The target was nitrogen regulatory protein P-II, a signalling protein of nitrogen metabolism. Its binding site comprised two helical stretches rich in acidic side chains, together with neighbouring loops and strands. The binder was an antibody Fv.

Target sequence: MKKLVALNLELVVTIVDGGSGPDVIDITKGAGASGGTILHGRGAGVHDAGRFLGIEIEPEKDIVLTLVPESLTNKVLDALSVEMKLCQPGNGIAFVIDLDKVIGISKIAEYSKVVELDNLLDEDKR

Starting Fv: VH: EVQLVESGGGLVQPGRSLKLSCLASGSTSDIFSMKWIRQAPGKGLEWVASIFPNIDLTYYADTVKGRFTISRDNARNTLYLQMTSLRSEDTALYYCAALQGGTSPGGPQFWGPGTVVTVSS VL: EIVLTQSPTTMAASPGEKVTLNCLASSSVSYMTWYQQKSGASPKLWIYGTSKLASGVPNRFSGSGSGTSYSLAISSMEAEDVATYYCLHRSPNQKNTFGAGTKLELK

Co-folded model of the target and the binder:
């Protein structure tokens, strides 16, 4: 079994109110993404319920991780910005993490770059 | 505010087809998702189908998959449900419902009054 | 697939009584949504995100729960609260599940 490494992938991280994660998945799938992972988290910030008289009140958040080819990232961000109204305060944020190398992809998209891990190990010896 | 009005319900025999319509008006520019939800007489709510009009994505309940088709005409602000191979268990009040983006998670905020579909011999 | 079981099926309460309606999920879910439906009317969004009141919902209503067990509570029953209440869960693969409803009546 060849050890395949995918290149030119990015991770879109979308943080929205708890319960909205499935909407994020629908939006990203409509823009061409394969799917995503929803995590439950807590947020604190200037637009959250915040602290009251020293008592911490923290809103629940959904964090959606969406792996995309870098050629698709801007389409995904545009769809998220429009459909979730991310430019309005308190609706959430999305940001992109550049991924150097990805292993474990069960299906390789045509517009991602795939190399064998052994080829990368040879480059390191240069 | 979004207003929704369903039409096209009626009495049909099993195996026949019927097309429901839902006209949306008011503040329709922010609609994220539209849905058909039905309620059999004296029974609870059952989701039927969803459409996401800006991203061309549709979903169906297993009970209607392959028989019903949800679609939208953006020029007419109209949602459709094409129903085929109708069965007696499809008898229900059919609601059109809408979810506005950026407002609340987990379910539609706007509902029409419904249109009645009766499937009987 | 998630199944939502609401209990009781029917409940009667006198004005001023505390009311608790339950929704049990067949496996763990993160959030619950509730609808109120009065006889002859369309459903209204009532509680979302487990505990957040929709616009116009009186403060006597509250929602709570986690995991498999969720509830809608009314601190003091009023006549206008007579309705059927439905819980709803929307799962990541766009499966929409309603409970069968709890009919709340005035005693």
């Amino acid at each position: 079994m060849k050890k395949l490494v995918a290149l030119n992938l990015e991770l879109v991280v979308t943080i929205v109110d708890g319960g909205s994660g499935p909407d994020v998945i629908d939006i990203t799938k409509g823009a061409g993404a394969s799917g995503g992972t929803i995590l439950h988290g807590r947020g604190a910030g200037v637009h959250d319920a915040g602290r009251f008289l020293g008592i911490e009140i923290e809103p629940e958040k959904d964090i959606v991780l969406t792996l995309v080819p870098e050629s698709l990232t801007n389409k995904v961000l545009d769809a998220l910005s429009v459909e979730m109204k991310l430019c309005q305060p308190g609706n959430g944020i999305a940001f992109v993490i550049d991924l150097d190398k990805v292993i474990g992809i069960s299906k390789i998209a045509e517009y991602s770059k795939v190399v064998e891990l052994d080829n990368l190990l040879d480059e390191d010896k240069r | 505010e979004v207003q929704l009005v369903e039409s096209g319900g009626g009495l049909v025999q099993p195996g026949r087809s019927l097309k429901l319509s839902c006209l949306a008006s008011g503040s329709t520019s922010d609609i994220f998702s539209m849905k058909w939800i039905r309620q059999a007489p004296g029974k609870g709510l059952e989701w039927v189908a969803s459409i996401f009009p800006n991203i061309d994505l549709t979903y169906y309940a297993d009970t209607v998959k392959g028989r019903f088709t949800i679609s939208r005409d953006n020029a007419r602000n109209t949602l459709y449900l094409q129903m085929t191979s109708l069965r007696s268990e499809d008898t229900a009040l059919y609601y059109c419902a809408a979810l506005q983006g950026g407002t609340s998670p987990g379910g539609p905020q706007f509902w029409g009054p419904g249109t009645v579909v009766t499937v009987s011999s | 697939e998630i199944v939502l079981t609401q209990s009781p099926t029917t409940m009667a309460a006198s004005p001023g009584e505390k009311v608790t309606l339950n929704c049990l999920a067949s496996s763990s879910v993160s959030y619950m949504t509730w609808y109120q439906q009065k006889s002859g009317a369309s459903p209204k969004l009532w509680i979302y995100g487990t505990s957040k009141l929709a616009s116009g919902v009186p403060n006597r209503f509250s929602g709570s729960g986690s995991g498999t067990s969720y509830s809608l509570a009314i601190s003091s029953m009023e006549a206008e609260d007579v309705a059927t209440y439905y819980c709803l869960h929307r799962s990541p693969n766009q499966k929409n599940t309603f409970g069968a409803g709890t009919k709340l009546e005035l005693k």

All structures and binding changes described here came from a computational model that assessed predicted interfaces, and none was measured. Each chain is numbered sequentially, without an antibody numbering scheme. Binder residues are labelled heavy or light, and unlabelled residues belong to the target. Each mutant was built from, and compared with, the best design so far, called the reference.

## Mutant 1

With heavy Phe52His, heavy Gly101Gln and light Tyr31Arg in place, the binder was predicted to underperform the reference. Heavy Phe52 had rested against Asp26, and the backbone of heavy Gly101 had hydrogen-bonded to Lys85. Light Tyr31 had covered Gly18 and Gly19 while hydrogen-bonding to His40 and Asp62. Glycines leave an exposed stretch of backbone that suits a flat ring, which arginine may have replaced poorly. The mutant had no reliable pose, however, and no single mutation could be blamed.

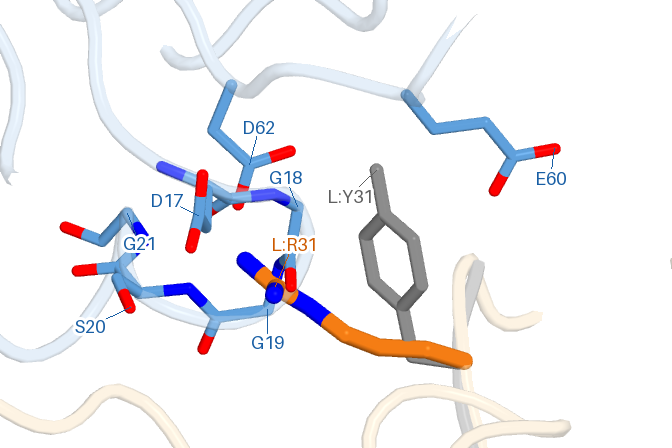
Light Tyr31Arg laid onto the reference pose near Gly18, Gly19 and Asp62, with the old side chain gray, the new one orange and target residues blue. Each close-up shows one of several predicted models, with close polar atoms joined by dashes; the description keeps to bonds found in a majority of the models.

## Mutant 2

When heavy Leu57Met and light Tyr31Phe were made, predicted binding went down. Heavy Leu57, in CDR-H2, had lain against Asp26 and Lys29. Phenylalanine kept the ring at light 31 but lacked the hydroxyl suited to bonding with His40 and Asp62. That loss was a plausible cause, although the methionine may have contributed and the complex could not be modelled with confidence.

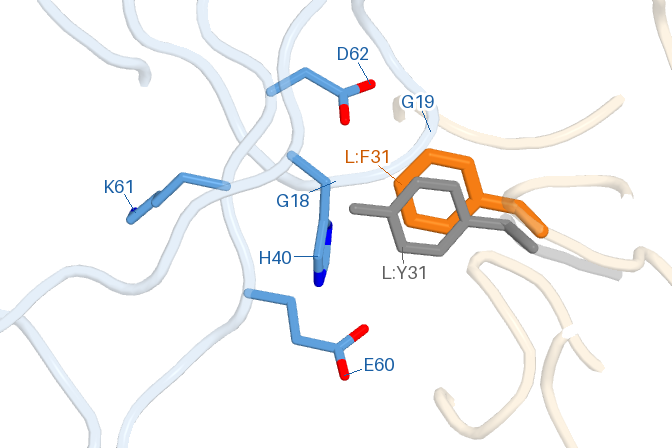
Light Tyr31Phe superimposed on the reference pose, beside Gly18, Gly19, His40 and Asp62.

## Mutant 3

The single mutation heavy Pro105Arg was computed to destabilize binding. This CDR-H3 proline had only grazed Ser20, so lost contacts hardly explained the result, and the mutant's placement was uncertain. Proline restricts the backbone, and its value may have lain in shaping the loop.

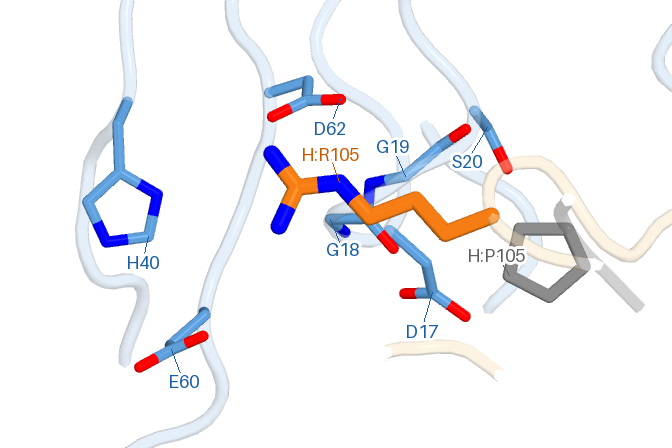
Heavy Pro105Arg laid onto the reference pose, near Asp17, Gly19, Ser20 and Glu60.

## Mutant 4

With heavy Asp30Thr and light Arg90Tyr installed, the Fv was expected to be an inferior binder. Heavy Asp30, in CDR-H1, had formed a salt bridge with Lys85, and light Arg90, in CDR-L3, had paired with both Asp23 and Asp26. No dependable pose emerged. Neutral replacements could preserve neither charge interaction, which probably accounted for the decline.

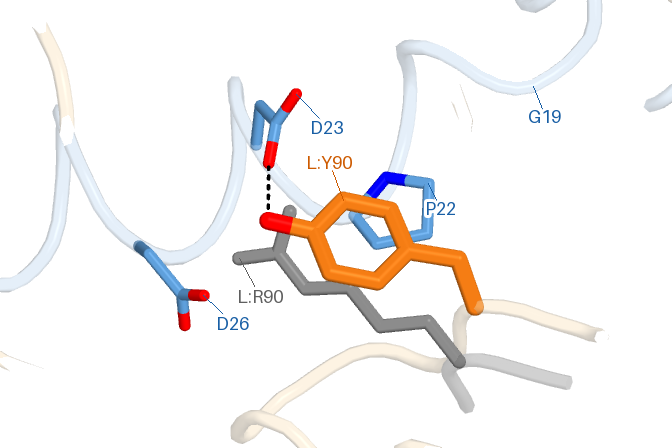
Light Arg90Tyr beside Gly19, Pro22, Asp23 and Asp26.

## Mutant 5

Heavy Asp30Gly, Asn54Thr and Tyr59Val together lowered predicted binding relative to the reference. Besides the salt bridge to Lys85, the original residues had supplied hydrogen bonds from heavy Asn54 to Glu83 and from heavy Tyr59 to Asp26 and Lys29. Glycine and valine have no polar side-chain groups, and threonine has a shorter reach than asparagine. The new pose was unresolved, as was each mutation's share of the loss.

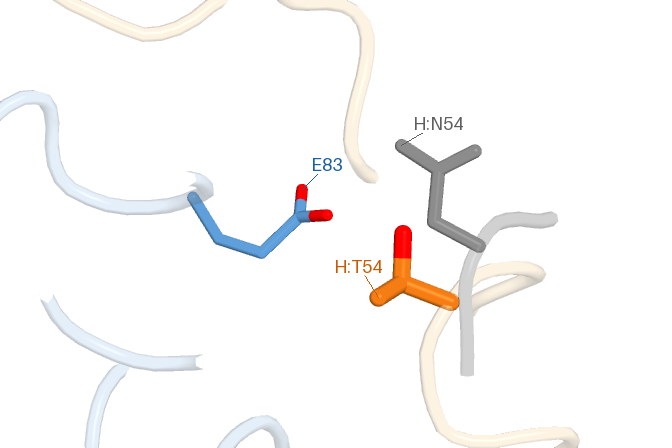
Heavy Asn54Thr superimposed on the reference pose, next to Glu83.

## Mutant 6

Carrying heavy Asp30Tyr, heavy Pro105Thr and light Arg90Asn, the binder appeared in the model to fall short of the reference. It could not be placed reliably on the target. The charges that had paired with Lys85, Asp23 and Asp26 were again removed, along with the CDR-H3 proline, and any of these losses could have been responsible.

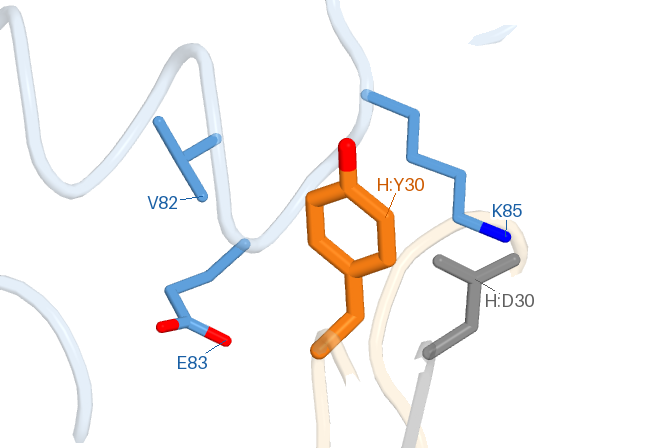
Heavy Asp30Tyr near Val82, Glu83 and Lys85.

## Mutant 7

When light Ser30Asp was made, predicted binding stayed about the same. The CDR-L1 serine had made no persistent contact, whereas the aspartate lay against His40 and hydrogen-bonded to it. An exposed hydrogen bond may gain little over the bonds to water that it replaces. The mutation was not kept.

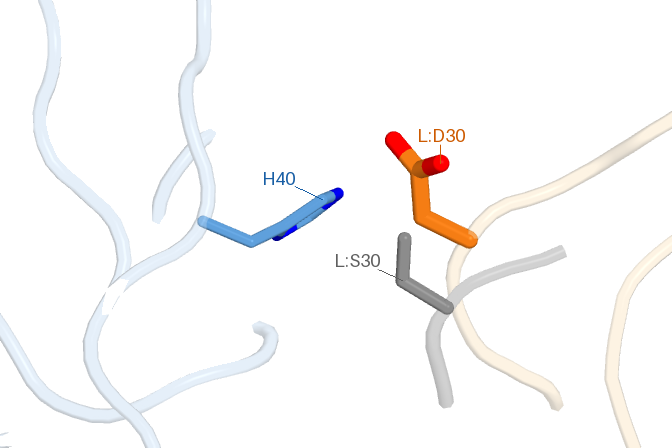
Light Ser30Asp beside His40.

## Mutant 8

The pair heavy Asp30Tyr and Phe32Tyr was judged by the model to be destabilizing for binding. Heavy Phe32 had nestled among Asp23, Ile27 and Glu83, where an added hydroxyl may have been hard to accommodate. The partner of Lys85 was also removed, and without a trustworthy pose the two effects could not be separated.

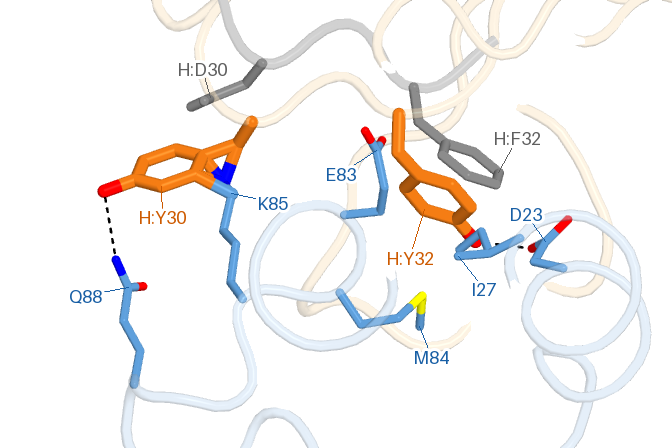
Heavy Phe32Tyr and Asp30Tyr among Asp23, Ile27, Glu83, Met84 and Lys85.

## Mutant 9

With heavy Phe32Leu, heavy Phe52Tyr and light Pro92Val installed, the Fv was predicted to be a superior binder, and it became the reference. The pose shifted. Heavy Leu32 kept the contact with Asp23 and reached Met84. Where heavy Phe52 had merely touched Asp26, tyrosine hydrogen-bonded to both Asp23 and Asp26 and also met Ile27. Light Val92 exchanged the proline's contact with Ile38 for Pro22 and Ile25.

Elsewhere, light Arg90 gained a hydrogen bond to the Gly19 backbone, while heavy Asp30 lost its salt bridge and heavy Asn54 its hydrogen bond. A hydroxyl facing carboxylates, flanked by aliphatic groups on nonpolar patches, seemed to outweigh those losses, although no mutation was tested alone.

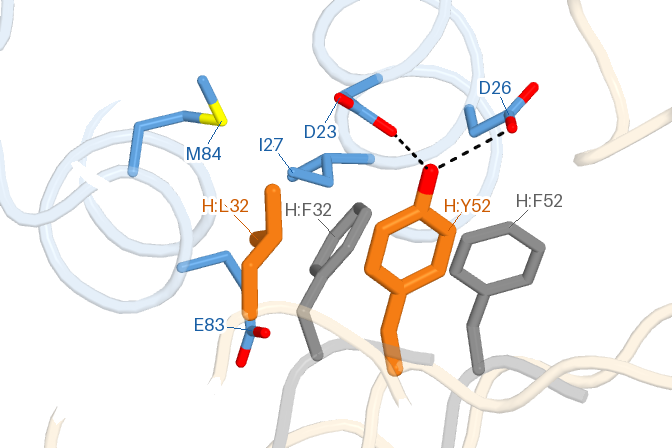
Heavy Phe32Leu and Phe52Tyr with Asp23, Asp26, Ile27, Glu83 and Met84.

## Mutant 10

Heavy Ile55Arg raised predicted binding above the reference and was carried forward. In the shifted pose, this CDR-H2 isoleucine had touched Glu83. Arginine retained that contact and extended to Ala79. Its length and positive charge probably suited this acidic helix, although no salt bridge was seen.

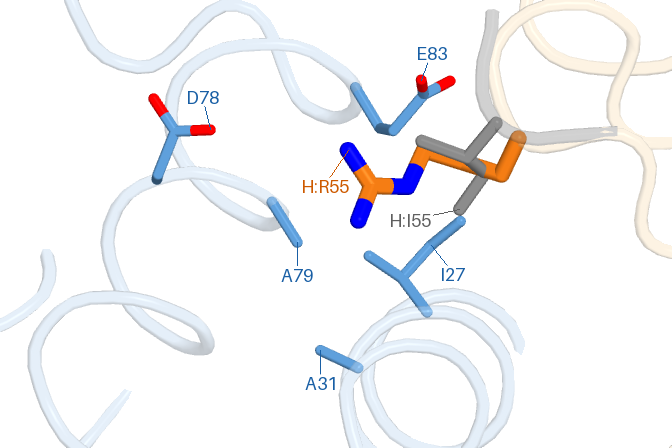
Heavy Ile55Arg near Asp78, Ala79 and Glu83.

## Mutant 11

With light Gln94Gly in place, the binder was predicted to underperform the reference by a wide margin. The CDR-L3 glutamine had hydrogen-bonded to Asp23 and, through a backbone interaction, to Asp26. Glycine removed the side-chain amide and may also have loosened the loop, endangering both bonds. The model found no convincing arrangement for the complex.

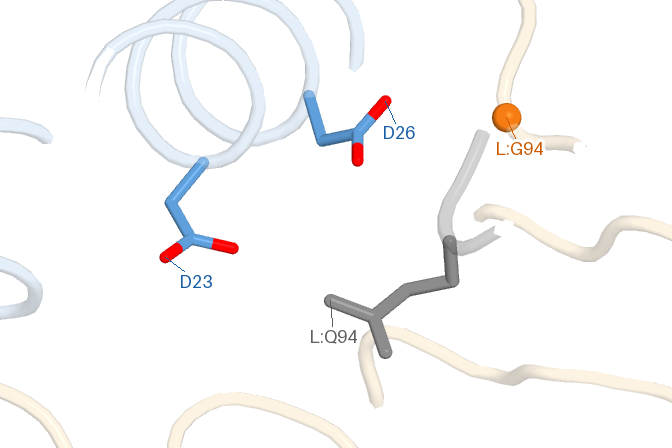
Light Gln94Gly beside Asp23 and Asp26.

## Mutant 12

When heavy Gly101Val and Gly107Val were made, predicted binding went up, and this mutant became the reference. Neither CDR-H3 glycine held a stable contact in the preceding design. Heavy Val101 now leaned on Lys85, whose long hydrocarbon stem offers a nonpolar surface, while heavy Val107 made no lasting contact.

Heavy Pro105 settled against Asp17 and Gly19, and light Arg90 gained a salt bridge to Asp26, although heavy Ser104 lost a backbone hydrogen bond to Asp17. Either valine might have helped by restricting the loop's conformation.

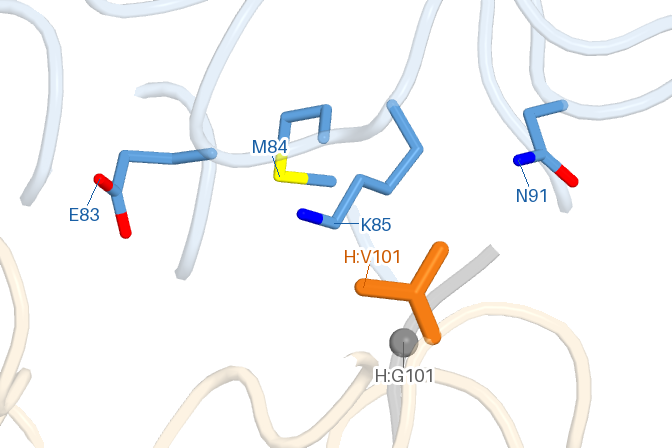
Heavy Gly101Val near Glu83, Met84, Lys85 and Asn91.

## Mutant 13

The combination of heavy Asp30Lys, Tyr59Glu and Leu99Gly was computed to be strongly destabilizing for binding. The original residues had been marginal contacts. Heavy Lys30 brushed Lys85 and Gln88 as the aspartate had, while heavy Glu59 and Gly99 lost faint contacts with Asp26 and Asp23, respectively.

Heavy Arg55 gained a salt bridge to Asp78, but heavy Leu32 left Glu83 and Met84, and heavy Pro105 left Asp17. Like charges near Lys85 and Asp26, or loss of the leucine's support for CDR-H3, may have disturbed the fit.

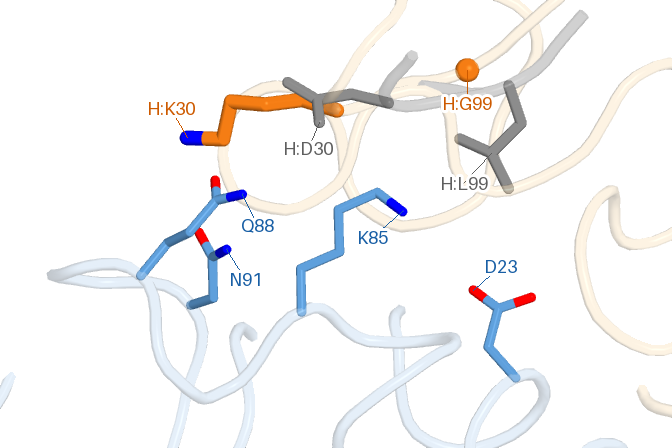
Heavy Asp30Lys and Leu99Gly with Asp23, Lys85, Gln88 and Asn91.

## Mutant 14

With heavy Arg55Ile and Pro105Tyr installed, the Fv was expected to be a far inferior binder. The restored isoleucine touched Ile27 and Glu83, with a backbone hydrogen bond to the latter, but did not reach Ala79. Heavy Tyr105 lay over Gly18 and Gly19 and hydrogen-bonded to Glu60, giving up the proline's contacts with Asp17 and Ser20. The reversion undid an earlier gain, so the tyrosine could not be held solely responsible.

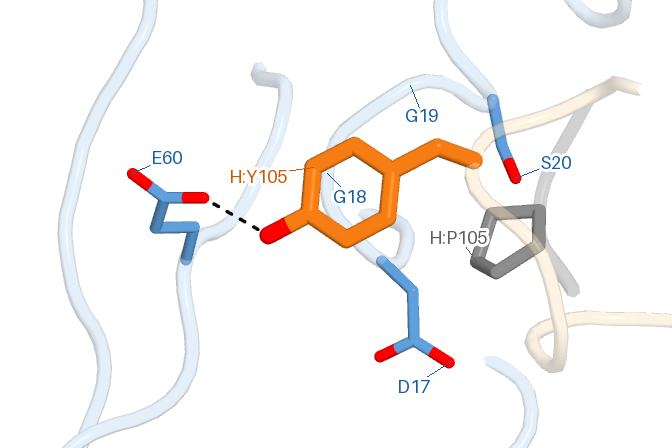
Heavy Pro105Tyr near Asp17, Gly18, Gly19, Ser20 and Glu60.

## Mutant 15

Heavy Tyr59Lys and Pro105Tyr left predicted binding far below the reference. The lysine lost heavy Tyr59's slight contact with Asp26, despite its complementary charge. Heavy Tyr105 again covered Gly18 and Gly19 and bonded to Glu60, while light Tyr31 lost its hydrogen bond to His40 and its packing on His40 and Asp62. The new ring may have crowded light Tyr31, although the lysine's effect was not isolated.

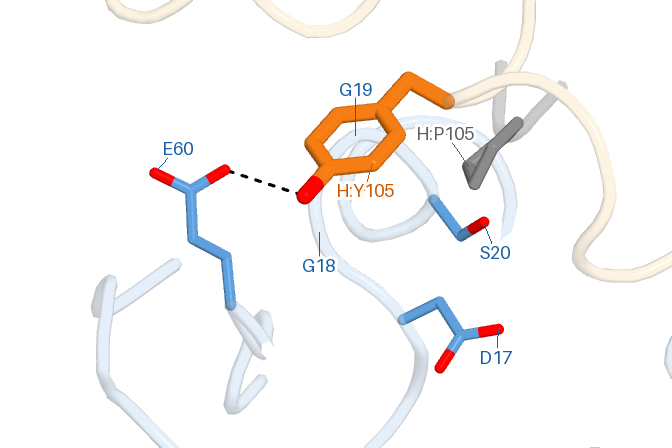
Heavy Pro105Tyr alongside Asp17, Gly18, Gly19, Ser20 and Glu60.

## The resulting design

Mutant 12 was the best design overall, with a confidently modelled interface and far better predicted binding than the starting Fv. It carried heavy Phe32Leu, Phe52Tyr, Ile55Arg, Gly101Val and Gly107Val, together with light Pro92Val.

Final Fv: VH: EVQLVESGGGLVQPGRSLKLSCLASGSTSDILSMKWIRQAPGKGLEWVASIYPNRDLTYYADTVKGRFTISRDNARNTLYLQMTSLRSEDTALYYCAALQVGTSPGVPQFWGPGTVVTVSS VL: EIVLTQSPTTMAASPGEKVTLNCLASSSVSYMTWYQQKSGASPKLWIYGTSKLASGVPNRFSGSGSGTSYSLAISSMEAEDVATYYCLHRSVNQKNTFGAGTKLELK

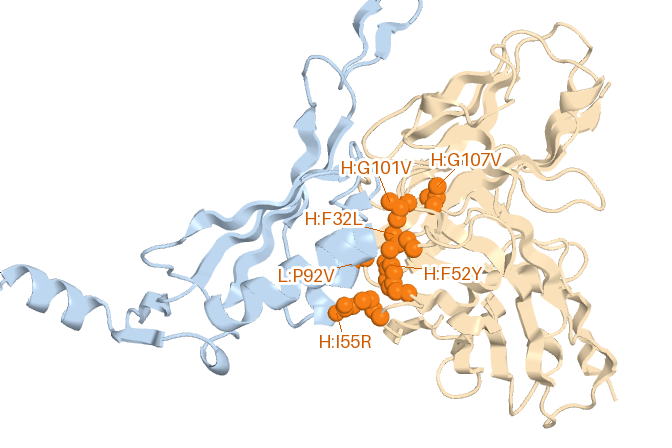
The final complex, with the target pale blue, the binder pale orange and the side chains that differ from the start as orange spheres.

The predictions favored a binder that surrounded Asp23 and Asp26 with hydrogen-bond donors and positive charge, supplied by heavy Tyr52, light Arg90 and light Gln94. Around this polar centre, they favored aliphatic side chains: heavy Leu32 against Met84, light Val92 against Pro22 and Ile25, and heavy Val101 against Lys85. A long, basic residue at heavy 55 suited Ala79 and Glu83. At the Gly18 and Gly19 loop, the preferred arrangement paired light Tyr31, bonded to His40 and Asp62, with the compact heavy Pro105.

The clearest changes to avoid were glycine at light 94 and arginine at heavy 105, each unfavorable alone. Every other replacement of heavy Pro105, and every replacement of light Tyr31, light Arg90, heavy Asp30 or heavy Tyr59, also lowered predicted binding, but only combinations were tested. An added hydrogen bond at the edge of the site was not in itself enough to improve the prediction.